A tryptophan near the end of a helix is the landmark of this site on a phosphopantetheine-binding protein from Sphingobacterium sp. ML3W. The binder is an antibody Fv, with its heavy chain (HC) and light chain (LC) each numbered sequentially. Every structure and every effect on binding described here is computed, not measured.

Target: MPDPDEGLLGTGTEYVGARNAVESLLVLIWEEVLGRSGIGIHDNFFDLGGNSLKAMELSLLVRKKIDAKIDLRKLFLHADIESLAAEIDHALWFGKADNVKTDDENKTYISV

Starting design: VH: EVQLVQSGAEVKKPGESLKISCQAFGYKFNYNRTEWIRQMPGQGLEWIGLINSDFDRINYNENFKGQATLSADKSSSTAYLQWSSLKASDTAMYFCARPDVESGLFASLAYWGQGTMVTVSS VL: DVVMTQTPLSLPVTPGEPASISCTSGQSLLDDFGDNRLHWYLQKPGQSPKLLIYKASNRYSGVPDRFSGSGSGTDFTLKISRVEAEDVGVYFCSQNYEAPLTFGQGTKLEIK

Predicted structure:
């Protein structure tokens, strides 16, 4: 059982809860994959005990529960729920791979 | 049960502006993506654009840039479509639509508002 | 813009008989994740459109199993195995592969 005082849970990352449906579903998926509760949207998947095998399981659950496919290499680059949720939302609204992009692929693009 | 409730029908003169609201009820999760579609009398469906205020994203159909403006109020789950300088050819039924996030279906439009009929007579 | 072409535009059907509607896109709707970004809607007289089939072949919740979708890439079909009086309305195919979202012209199904 995790100790409430465990440094991993308090590694300087402030808890921020899910703010939308994509983040809420990702919290549930991460809790299932990692066997933990109290996961915030800024927590790092690998700091919480994630590994390659669990990342594969995460990808399959995201496909099943959110109807979205994630690139496992991008999970390494975007290891927190906030970043992953924005990437998933970007992929959800159009199928074409060359949709609008910025230096931060998770930022909202406003058409003028 | 998820419902989208739109503001009531409007009769307008050419050159006037329009603001339609679409309020969502019954979602378990906040997901504030709203798409806007219009249907001219006796014709098919025409996409105006989308707004996802959860991720600060707006995408317009190029044909309506400069005419349509999308906005949202996340606290009330309300999206707005504004239309400047209406023409008689803008007479149409205007719909808002949203995905069924409860079923994990984020890319298709499961819920539609009842429609707002806008008549622009010269 | 991706052009969506439906045939037929008018479809009179005797109750209990099958019906079939074709939708052809001007380009492939198959995305990099293997999903066909093609959806079918029914607009019953005096009502808003309602989702029937998503991603070419998946029935939306509550849609009777007499409705089925098939096809991939550019050619798609909606089938109704046994038409009922409540199936009257206009059927639209739609794509969300590439902005702007576009719709077929509609197929008006009528009971003859």
């Amino acid at each position: 059982m995790p100790d409430p005082d465990e440094g991993l849970l308090g590694t300087g990352t402030e808890y921020v809860g899910a703010r939308n449906a994509v983040e809420s579903l990702l919290v549930l998926i991460w809790e299932e994959v990692l066997g933990r509760s109290g996961i915030g949207i800024h927590d790092n998947f690998f700091d919480l005990g994630g590994n390659s095998l669990k990342a594969m399981e995460l990808s399959l659950l995201v496909r099943k529960k959110i109807d979205a496919k994630i690139d496992l290499r991008k999970l390494f680059l975007h290891a927190d729920i906030e970043s992953l949720a924005a990437e998933i939302d970007h992929a959800l609204w159009f199928g074409k791979a060359d949709n609008v992009k910025t230096d931060d692929e998770n930022k909202t693009y406003i058409s003028v | 049960e998820v419902q989208l409730v739109q503001s009531g029908a409007e009769v307008k003169k050419p050159g006037e502006s329009l603001k339609i609201s679409c309020q969502a009820f019954g979602y378990k999760f906040n997901y504030n993506r709203t798409e806007w579609i219009r249907q001219m009398p006796g014709q098919g469906l025409e996409w105006i654009g989308l707004i996802n205020s959860d991720f600060d994203r707006i995408n317009y159909n190029e044909n309506f840039k400069g005419q349509a403006t999308l906005s949202a109020d996340k606290s009330s789950s309300t999206a707005y479509l504004q239309w400047s300088s209406l023409k008689a050819s803008d007479t149409a039924m205007y719909f808002c639509a949203r995905p069924d996030v409860e079923s994990g279906l984020f890319a298709s439009l499961a819920y539609w508002g009842q429609g707002t009929m806008v008549t622009v007579s010269s | 813009d991706v052009v969506m072409t439906q045939t037929p535009l008018s479809l009179p059907v005797t109750p209990g008989e099958p019906a079939s509607i074709s939708c052809t896109s001007g380009q492939s709707l198959l995305d990099d994740f293997g999903d066909n970004r093609l959806h079918w809607y029914l607009q019953k007289p005096g009502q808003s459109p309602k989702l029937l089939i998503y991603k070419a072949s998946n029935r939306y919740s509550g849609v009777p199993d007499r409705f089925s979708g098939s096809g991939s890439g550019t050619d798609f079909t909606l089938k109704i195995s046994r038409v009922e009086a409540e199936d009257v309305g206009v059927y639209f195919c739609s794509q969300n592969y590439e902005a702007p979202l576009t719709f077929g012209q509609g197929t008006k199904l009528e009971i003859k």

That tryptophan is target Trp93, and at the outset HC Arg33, Leu50, Arg57 and Asn59 gather around it. On one side, CDR-H1 and CDR-H2 cover target Asn20 to Val22 and Asp89. On the other, CDR-L3 follows the target's Phe94–Gly95–Lys96 loop, while CDR-L1 faces its Asp67 and Lys69. Each mutant is built on the working design, the best so far, and compared with it.

With arginine in place of HC Ala107, in CDR-H3, the predicted effect is positive. The alanine only grazes target Leu92, whereas the arginine packs against it, so extra reach plausibly helps. The pose also shifts, bringing HC Phe55 onto target Val22 and LC Arg37 into a salt bridge with target Asp67. Arg107 enters the working design.

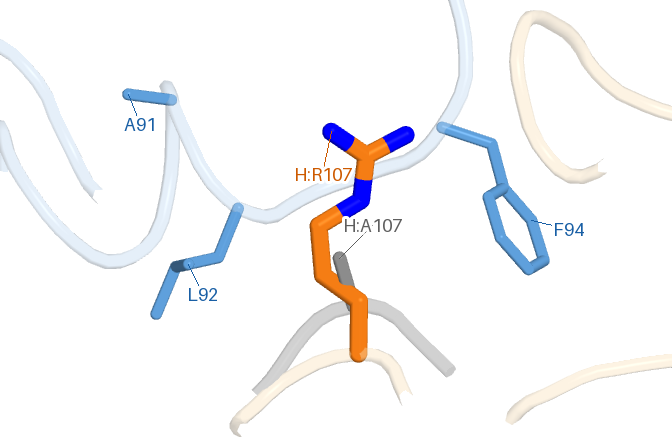
Arginine in place of HC Ala107 beside target Ala91, Leu92 and Phe94, with the old side chain gray, the new one orange and target residues blue. Throughout, dashed lines are the polar contacts of just the one model drawn; the discussion ignores those that don't recur across predictions.

Tyrosine in place of HC Phe29, together with serine in place of HC Asp54, leaves the prediction about level. In a shifted pose, the CDR-H1 ring keeps target Ala21 and Ser24 but leaves Leu25 and Leu28, and the serine in CDR-H2 hardly reaches target Asn20. New contacts from HC Asp56 to target Val100 and Thr108 may compensate. Neither replacement is kept.

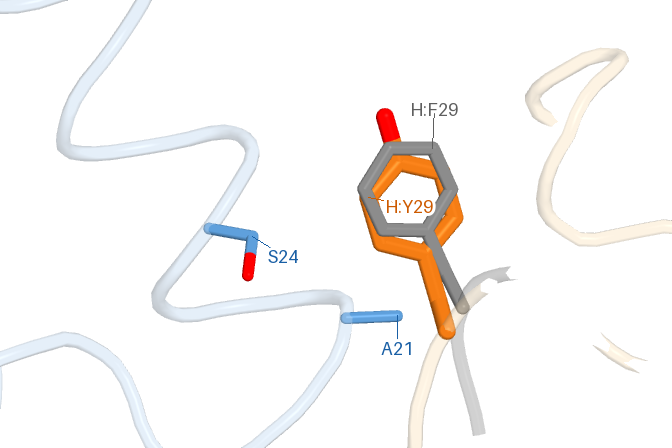
Tyrosine in place of HC Phe29 near target Ala21 and Ser24, with the old binder overlaid on the new pose.

A CDR-L1 mutant with aspartate in place of LC Phe33 and tyrosine in place of LC Arg37 is predicted to bind more tightly. The phenylalanine lies against target Arg63 and Lys69, and the aspartate forms salt bridges with both, a natural match for a basic patch. The tyrosine gives up the bridge to target Asp67 and packs on Gly95, while the pose adjusts and HC Arg107 finds the backbone of that same Asp67. The credit cannot be divided, and both replacements go forward.

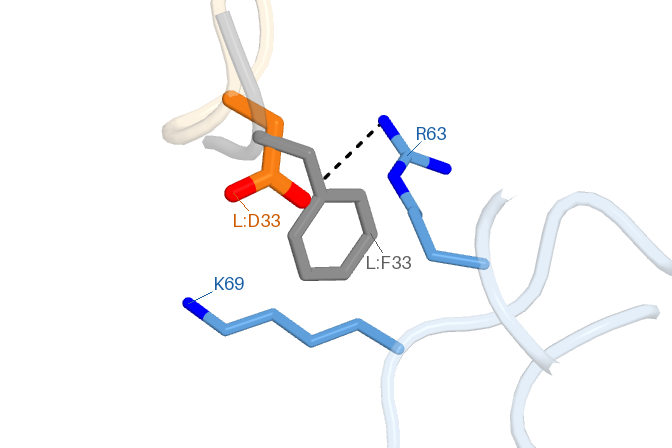
Aspartate in place of LC Phe33, with target Arg63 and Lys69.

Phenylalanine in place of HC Arg57 and tyrosine in place of LC Ala99 give a large predicted loss. In CDR-H2, the new ring still packs on target His90 and Trp93, but cannot reproduce the arginine's hydrogen bonds to His90 and the Ala86 backbone or its salt bridge with Asp89. In CDR-L3, residue 99 moves from target Phe94 to Trp93. HC Trp47 loses Phe94 too, and HC Arg33 loses its bonds to the target backbone. The added rings may crowd this area, and both are dropped.

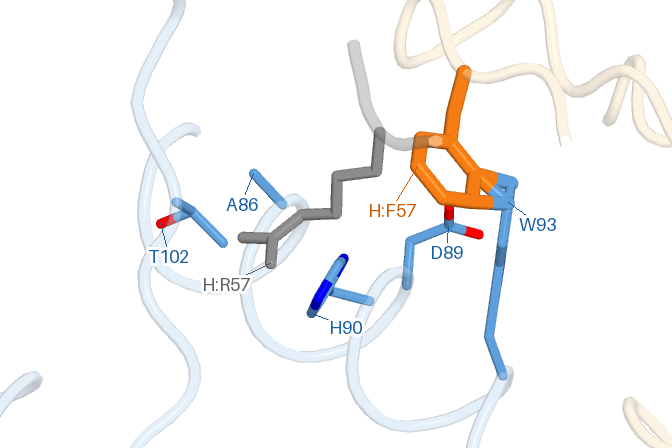
Phenylalanine in place of HC Arg57, with target Ala86, Asp89, His90 and Trp93.

Glutamate in place of HC Asp56 makes no appreciable difference to the prediction. The aspartate, in CDR-H2, packs on and hydrogen-bonds to target Tyr109, while the longer acid merely brushes Thr108. This contact with the target's tail seems to be worth little, and the aspartate stays.

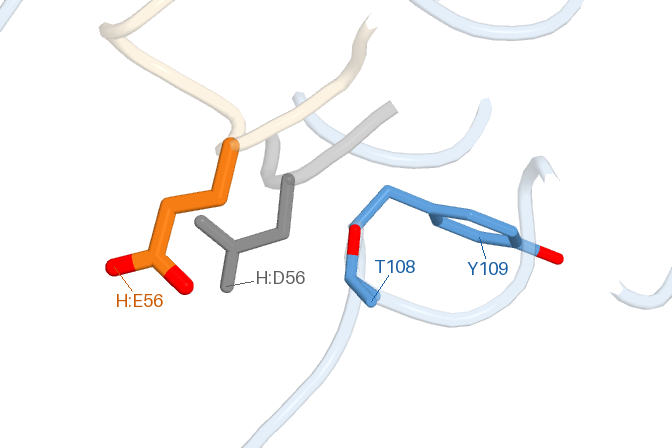
Glutamate in place of HC Asp56, near target Thr108 and Tyr109.

Serine in place of HC Ile58, combined with tryptophan in place of LC Tyr97, comes out ahead in the prediction. The serine, in CDR-H2, abandons the isoleucine's contacts with Asp103, Asp104 and Lys107 in the target's tail and only skims Trp93. The CDR-L3 tryptophan keeps the tyrosine's packing and main-chain hydrogen bonds with target Gly95 and Lys96, perhaps covering them better with its broader ring. Elsewhere, HC Asn30 gains a bond to the backbone of target Arg19, HC Tyr31 packs on target Asp89, and HC Arg33 on target Trp93. The contacts single out neither replacement, and both join the working design.

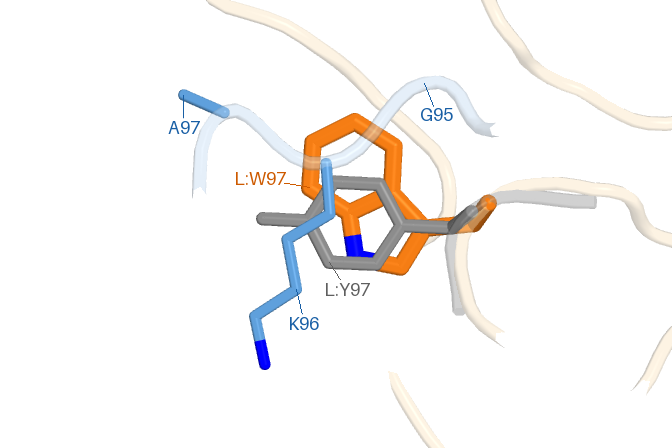
Tryptophan in place of LC Tyr97, with target Gly95, Lys96 and Ala97.

Putting leucine in place of both LC Asp33 and LC Asn96 is expected to reduce affinity. Leu33 still touches target Arg63 but has no charge to pair with it or with Lys69. In CDR-L3, Leu96 loses the asparagine's main-chain hydrogen bond with target Gly95, and the pose moves. Either loss could be responsible, and the working design is unchanged.

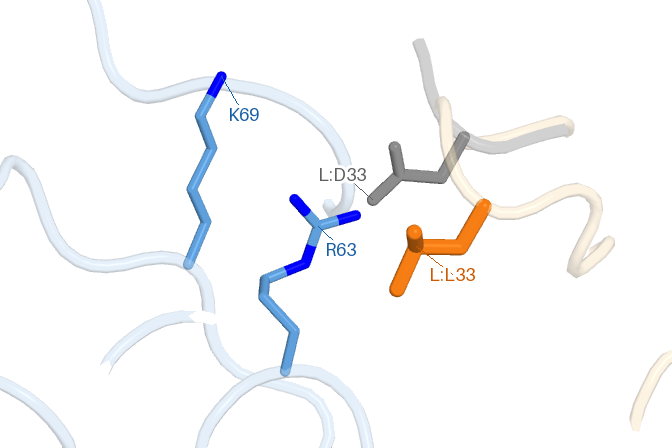
Leucine in place of LC Asp33, with target Arg63 and Lys69.

For glycine in place of HC Tyr31 plus tryptophan in place of HC Leu50, the predicted effect is negative. The CDR-H1 tyrosine packs on target Ala21, Val22 and Asp89 and hydrogen-bonds to that aspartate; glycine holds no lasting contact. Its neighbour HC Asn30 lets go of the target backbone as the pose shifts. The CDR-H2 tryptophan packs on target Trp93 just as leucine does, so the missing tyrosine is the likelier cause, though it is not tested alone. The pair is set aside.

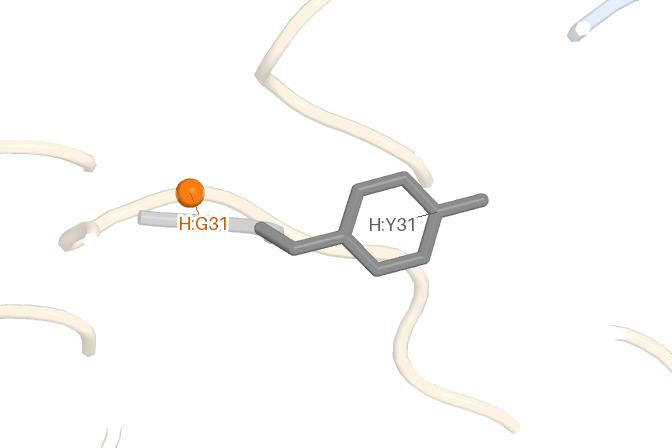
Glycine in place of HC Tyr31, with the old binder overlaid on the new pose and no target residue near enough to draw.

Leucine in place of HC Phe55 falls far behind in the prediction. This CDR-H2 ring spans target Asn20, Ala85, Ala86 and Asp89, whereas leucine keeps only Asp89 and turns to Trp93. HC Arg57 also loses its bond to the backbone of target Ala86. Hydrophobicity alone is apparently not enough: a broad, flat face seems needed to lie across the helix and reach the adjoining loop. Phe55 remains.

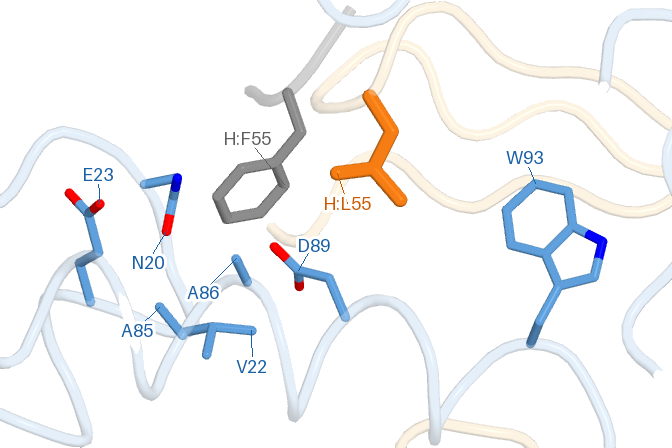
Leucine in place of HC Phe55, with target Asn20, Ala85, Ala86, Asp89 and Trp93.

Asparagine in place of HC Arg107 is predicted to bind more weakly. In the working design, the arginine now hydrogen-bonds to the backbone of target Asp67, Ala91, Leu92 and Phe94 and forms a salt bridge with Asp67. Asparagine retains only the bond to Leu92. Carbonyls at the end of a helix are good partners for a guanidinium group, and a short, neutral amide presumably lacks the reach and charge to serve them. The arginine is retained.

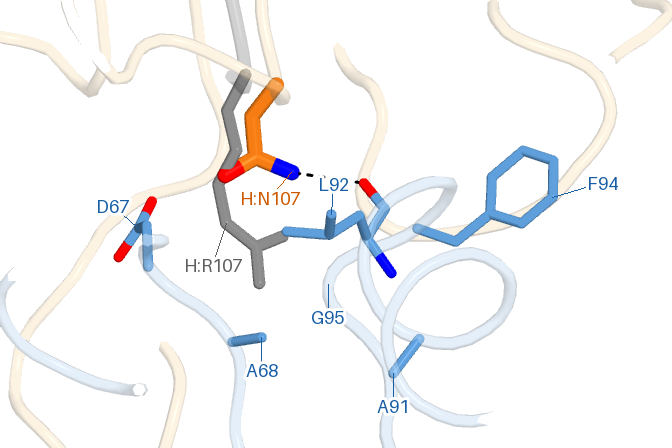
Asparagine in place of HC Arg107, with target Asp67, Ala91, Leu92 and Phe94.

With tryptophan in place of HC Phe106, predicted binding is essentially unchanged. Both rings reach from CDR-H3 to the hydrophobic patch of target Leu25, Ile66 and Leu92, and tryptophan adds Val22 and a hydrogen bond to the Lys65 backbone. Those gains may be offset as HC Arg33 leaves target Trp93 and HC Phe55 leaves target Asn20. The working design keeps phenylalanine.

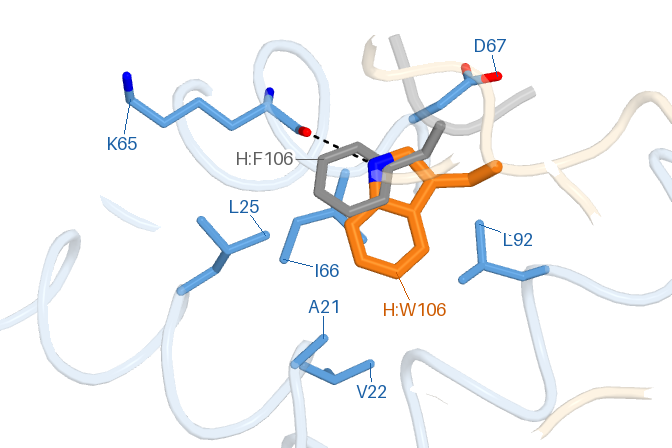
Tryptophan in place of HC Phe106, with target Val22, Leu25, Lys65, Ile66 and Leu92.

Glycine in place of HC Arg107, alongside lysine in place of LC Glu98, is expected to reduce affinity sharply. Glycine leaves only a faint touch on target Leu92 where the arginine's polar network stood. In CDR-L3, the salt bridge from Glu98 to target Lys96 gives way to two neighbouring positive charges. The drop exceeds that for asparagine at 107, which could reflect the missing side chain, the repulsion or both. Neither is adopted.

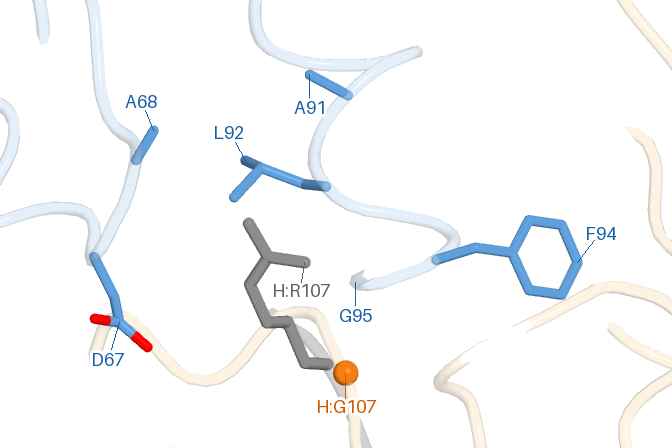
Glycine in place of HC Arg107, with target Asp67, Ala91, Leu92 and Phe94.

Tryptophan in place of LC Glu98 is neutral in the prediction. The salt bridge with target Lys96 is exchanged for packing against the same residue, as an indole readily lies along a lysine chain. The bridge therefore looks replaceable, but with nothing gained, glutamate stays.

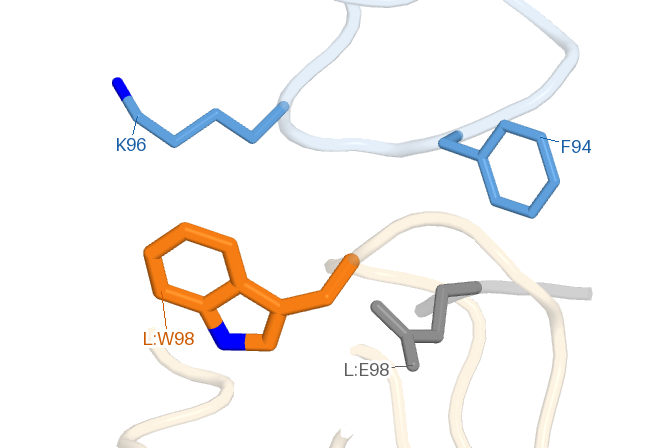
Tryptophan in place of LC Glu98, with target Phe94 and Lys96.

Asparagine in place of HC Asp54 and arginine in place of LC Asp31 bring a steep predicted loss. The direct contacts explain little: residue 54 packs on target Asn20 either way, and residue 31, in CDR-L1, goes from grazing target Lys69 to grazing Gly95. The pose does shift, costing HC Arg107 its bond to the backbone of target Phe94. Since serine at 54 was tolerated in an earlier pair, suspicion falls on the new positive charge near the target's lysines. Both aspartates are kept.

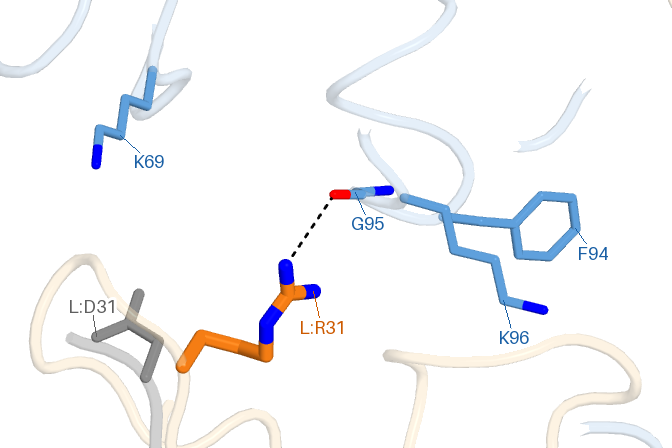
Arginine in place of LC Asp31, with target Lys69, Phe94, Gly95 and Lys96.

A mutant with serine in place of HC Arg57 and aspartate in place of LC Asn96 roughly ties with the working design in the prediction. Serine gives up target Ala86 but still packs on Trp93, and aspartate preserves the main-chain bond with target Gly95. Arg57 thus looks dispensable here, which suggests that the earlier loss with Phe57 and LC Tyr99 owed more to the added rings than to the missing arginine. This pair is not taken up.

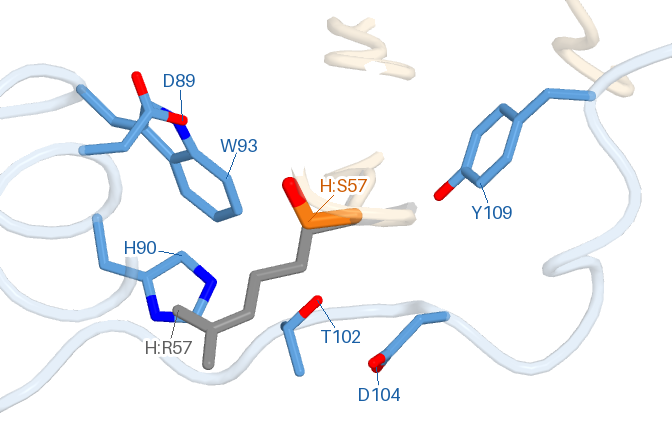
Serine in place of HC Arg57 near target Asp89, His90 and Trp93, with the old binder overlaid on the new pose.

Glycine in place of LC Asn96 comes out behind in the prediction. The main-chain bond with target Gly95 disappears, the pose shifts, and HC Tyr31 parts from target Val22 and Asp89. Asparagine and aspartate both support that bond, while leucine and glycine do not, so a short polar side chain probably holds CDR-L3 in the shape that makes it. Asn96 stays.

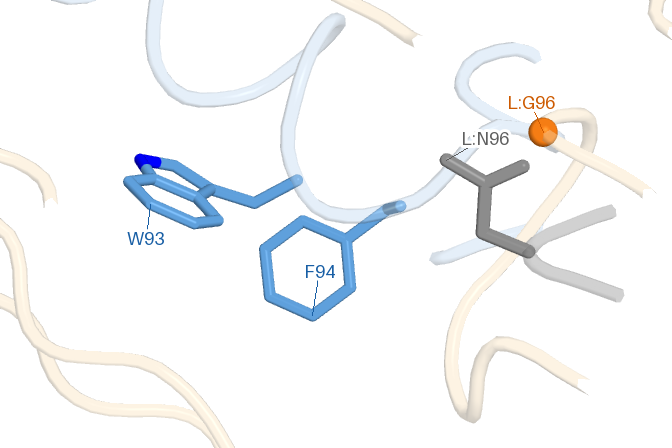
Glycine in place of LC Asn96, with target Trp93 and Phe94.

Serine in place of HC Arg33 is predicted to bind much more weakly. The CDR-H1 arginine packs on target Trp93, and serine makes no stable contact. That packing also lapses in several neutral mutants, so it is unlikely to be the whole explanation. Here the pose moves as well, pulling HC Asn30 from target Arg19 and HC Tyr31 from target Asp89, which suggests that the long side chain helps seat the entire loop. The replacement is discarded.

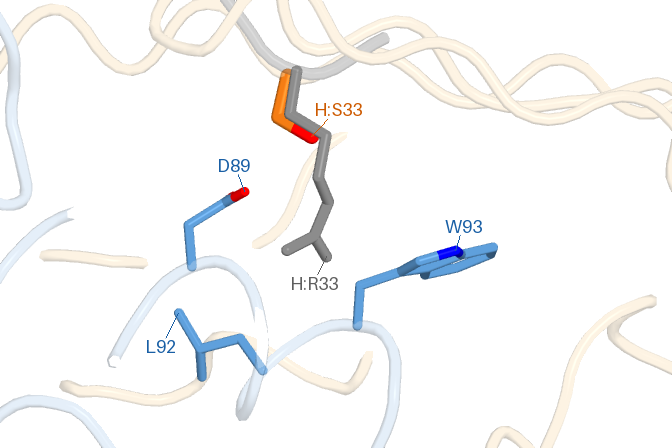
Serine in place of HC Arg33, with target Asp89, Leu92 and Trp93.

The best design overall carries HC Ser58 and Arg107 with LC Asp33, Tyr37 and Trp97. It comes out far ahead of the starting design in the prediction, and its interface is modelled with confidence.

Final design: VH: EVQLVQSGAEVKKPGESLKISCQAFGYKFNYNRTEWIRQMPGQGLEWIGLINSDFDRSNYNENFKGQATLSADKSSSTAYLQWSSLKASDTAMYFCARPDVESGLFRSLAYWGQGTMVTVSS VL: DVVMTQTPLSLPVTPGEPASISCTSGQSLLDDDGDNYLHWYLQKPGQSPKLLIYKASNRYSGVPDRFSGSGSGTDFTLKISRVEAEDVGVYFCSQNWEAPLTFGQGTKLEIK

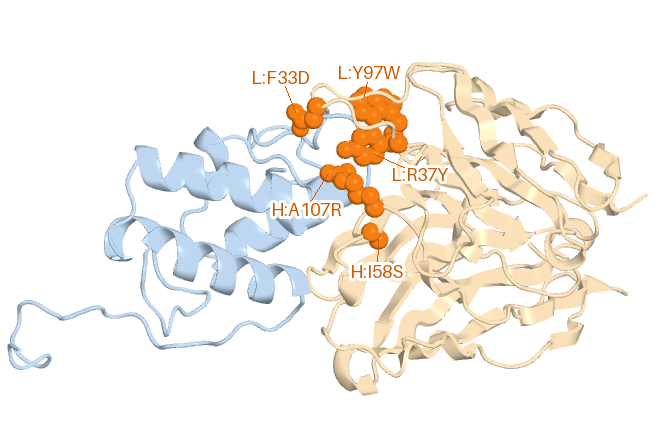
The final complex, with the target pale blue, the binder pale orange and the side chains that differ from the start as orange spheres.

The predictions favor a binder that grips the helix end around target Trp93 from several sides. They most clearly support arginine at HC 107 for the target backbone and Asp67, arginine at HC 33 beside Trp93, and phenylalanine at HC 55 across Ala85, Ala86 and Asp89. LC 96 does best with a short polar residue that preserves the bond to target Gly95, and either phenylalanine or tryptophan at HC 106 suits the Leu25–Ile66–Leu92 patch. On the evidence of paired replacements only, they also favor tyrosine at HC 31, an acid at LC 33 facing target Arg63 and Lys69, and aromatics at LC 37 and 97 over the Gly95 loop.

Contacts with the target's tail appear to add little. The changes to avoid, as modelled, are shrinking HC 33, 55 or 107, putting glycine at LC 96 and, less certainly, adding rings at HC 57 and LC 99 together or setting positive charge near target Lys69 and Lys96.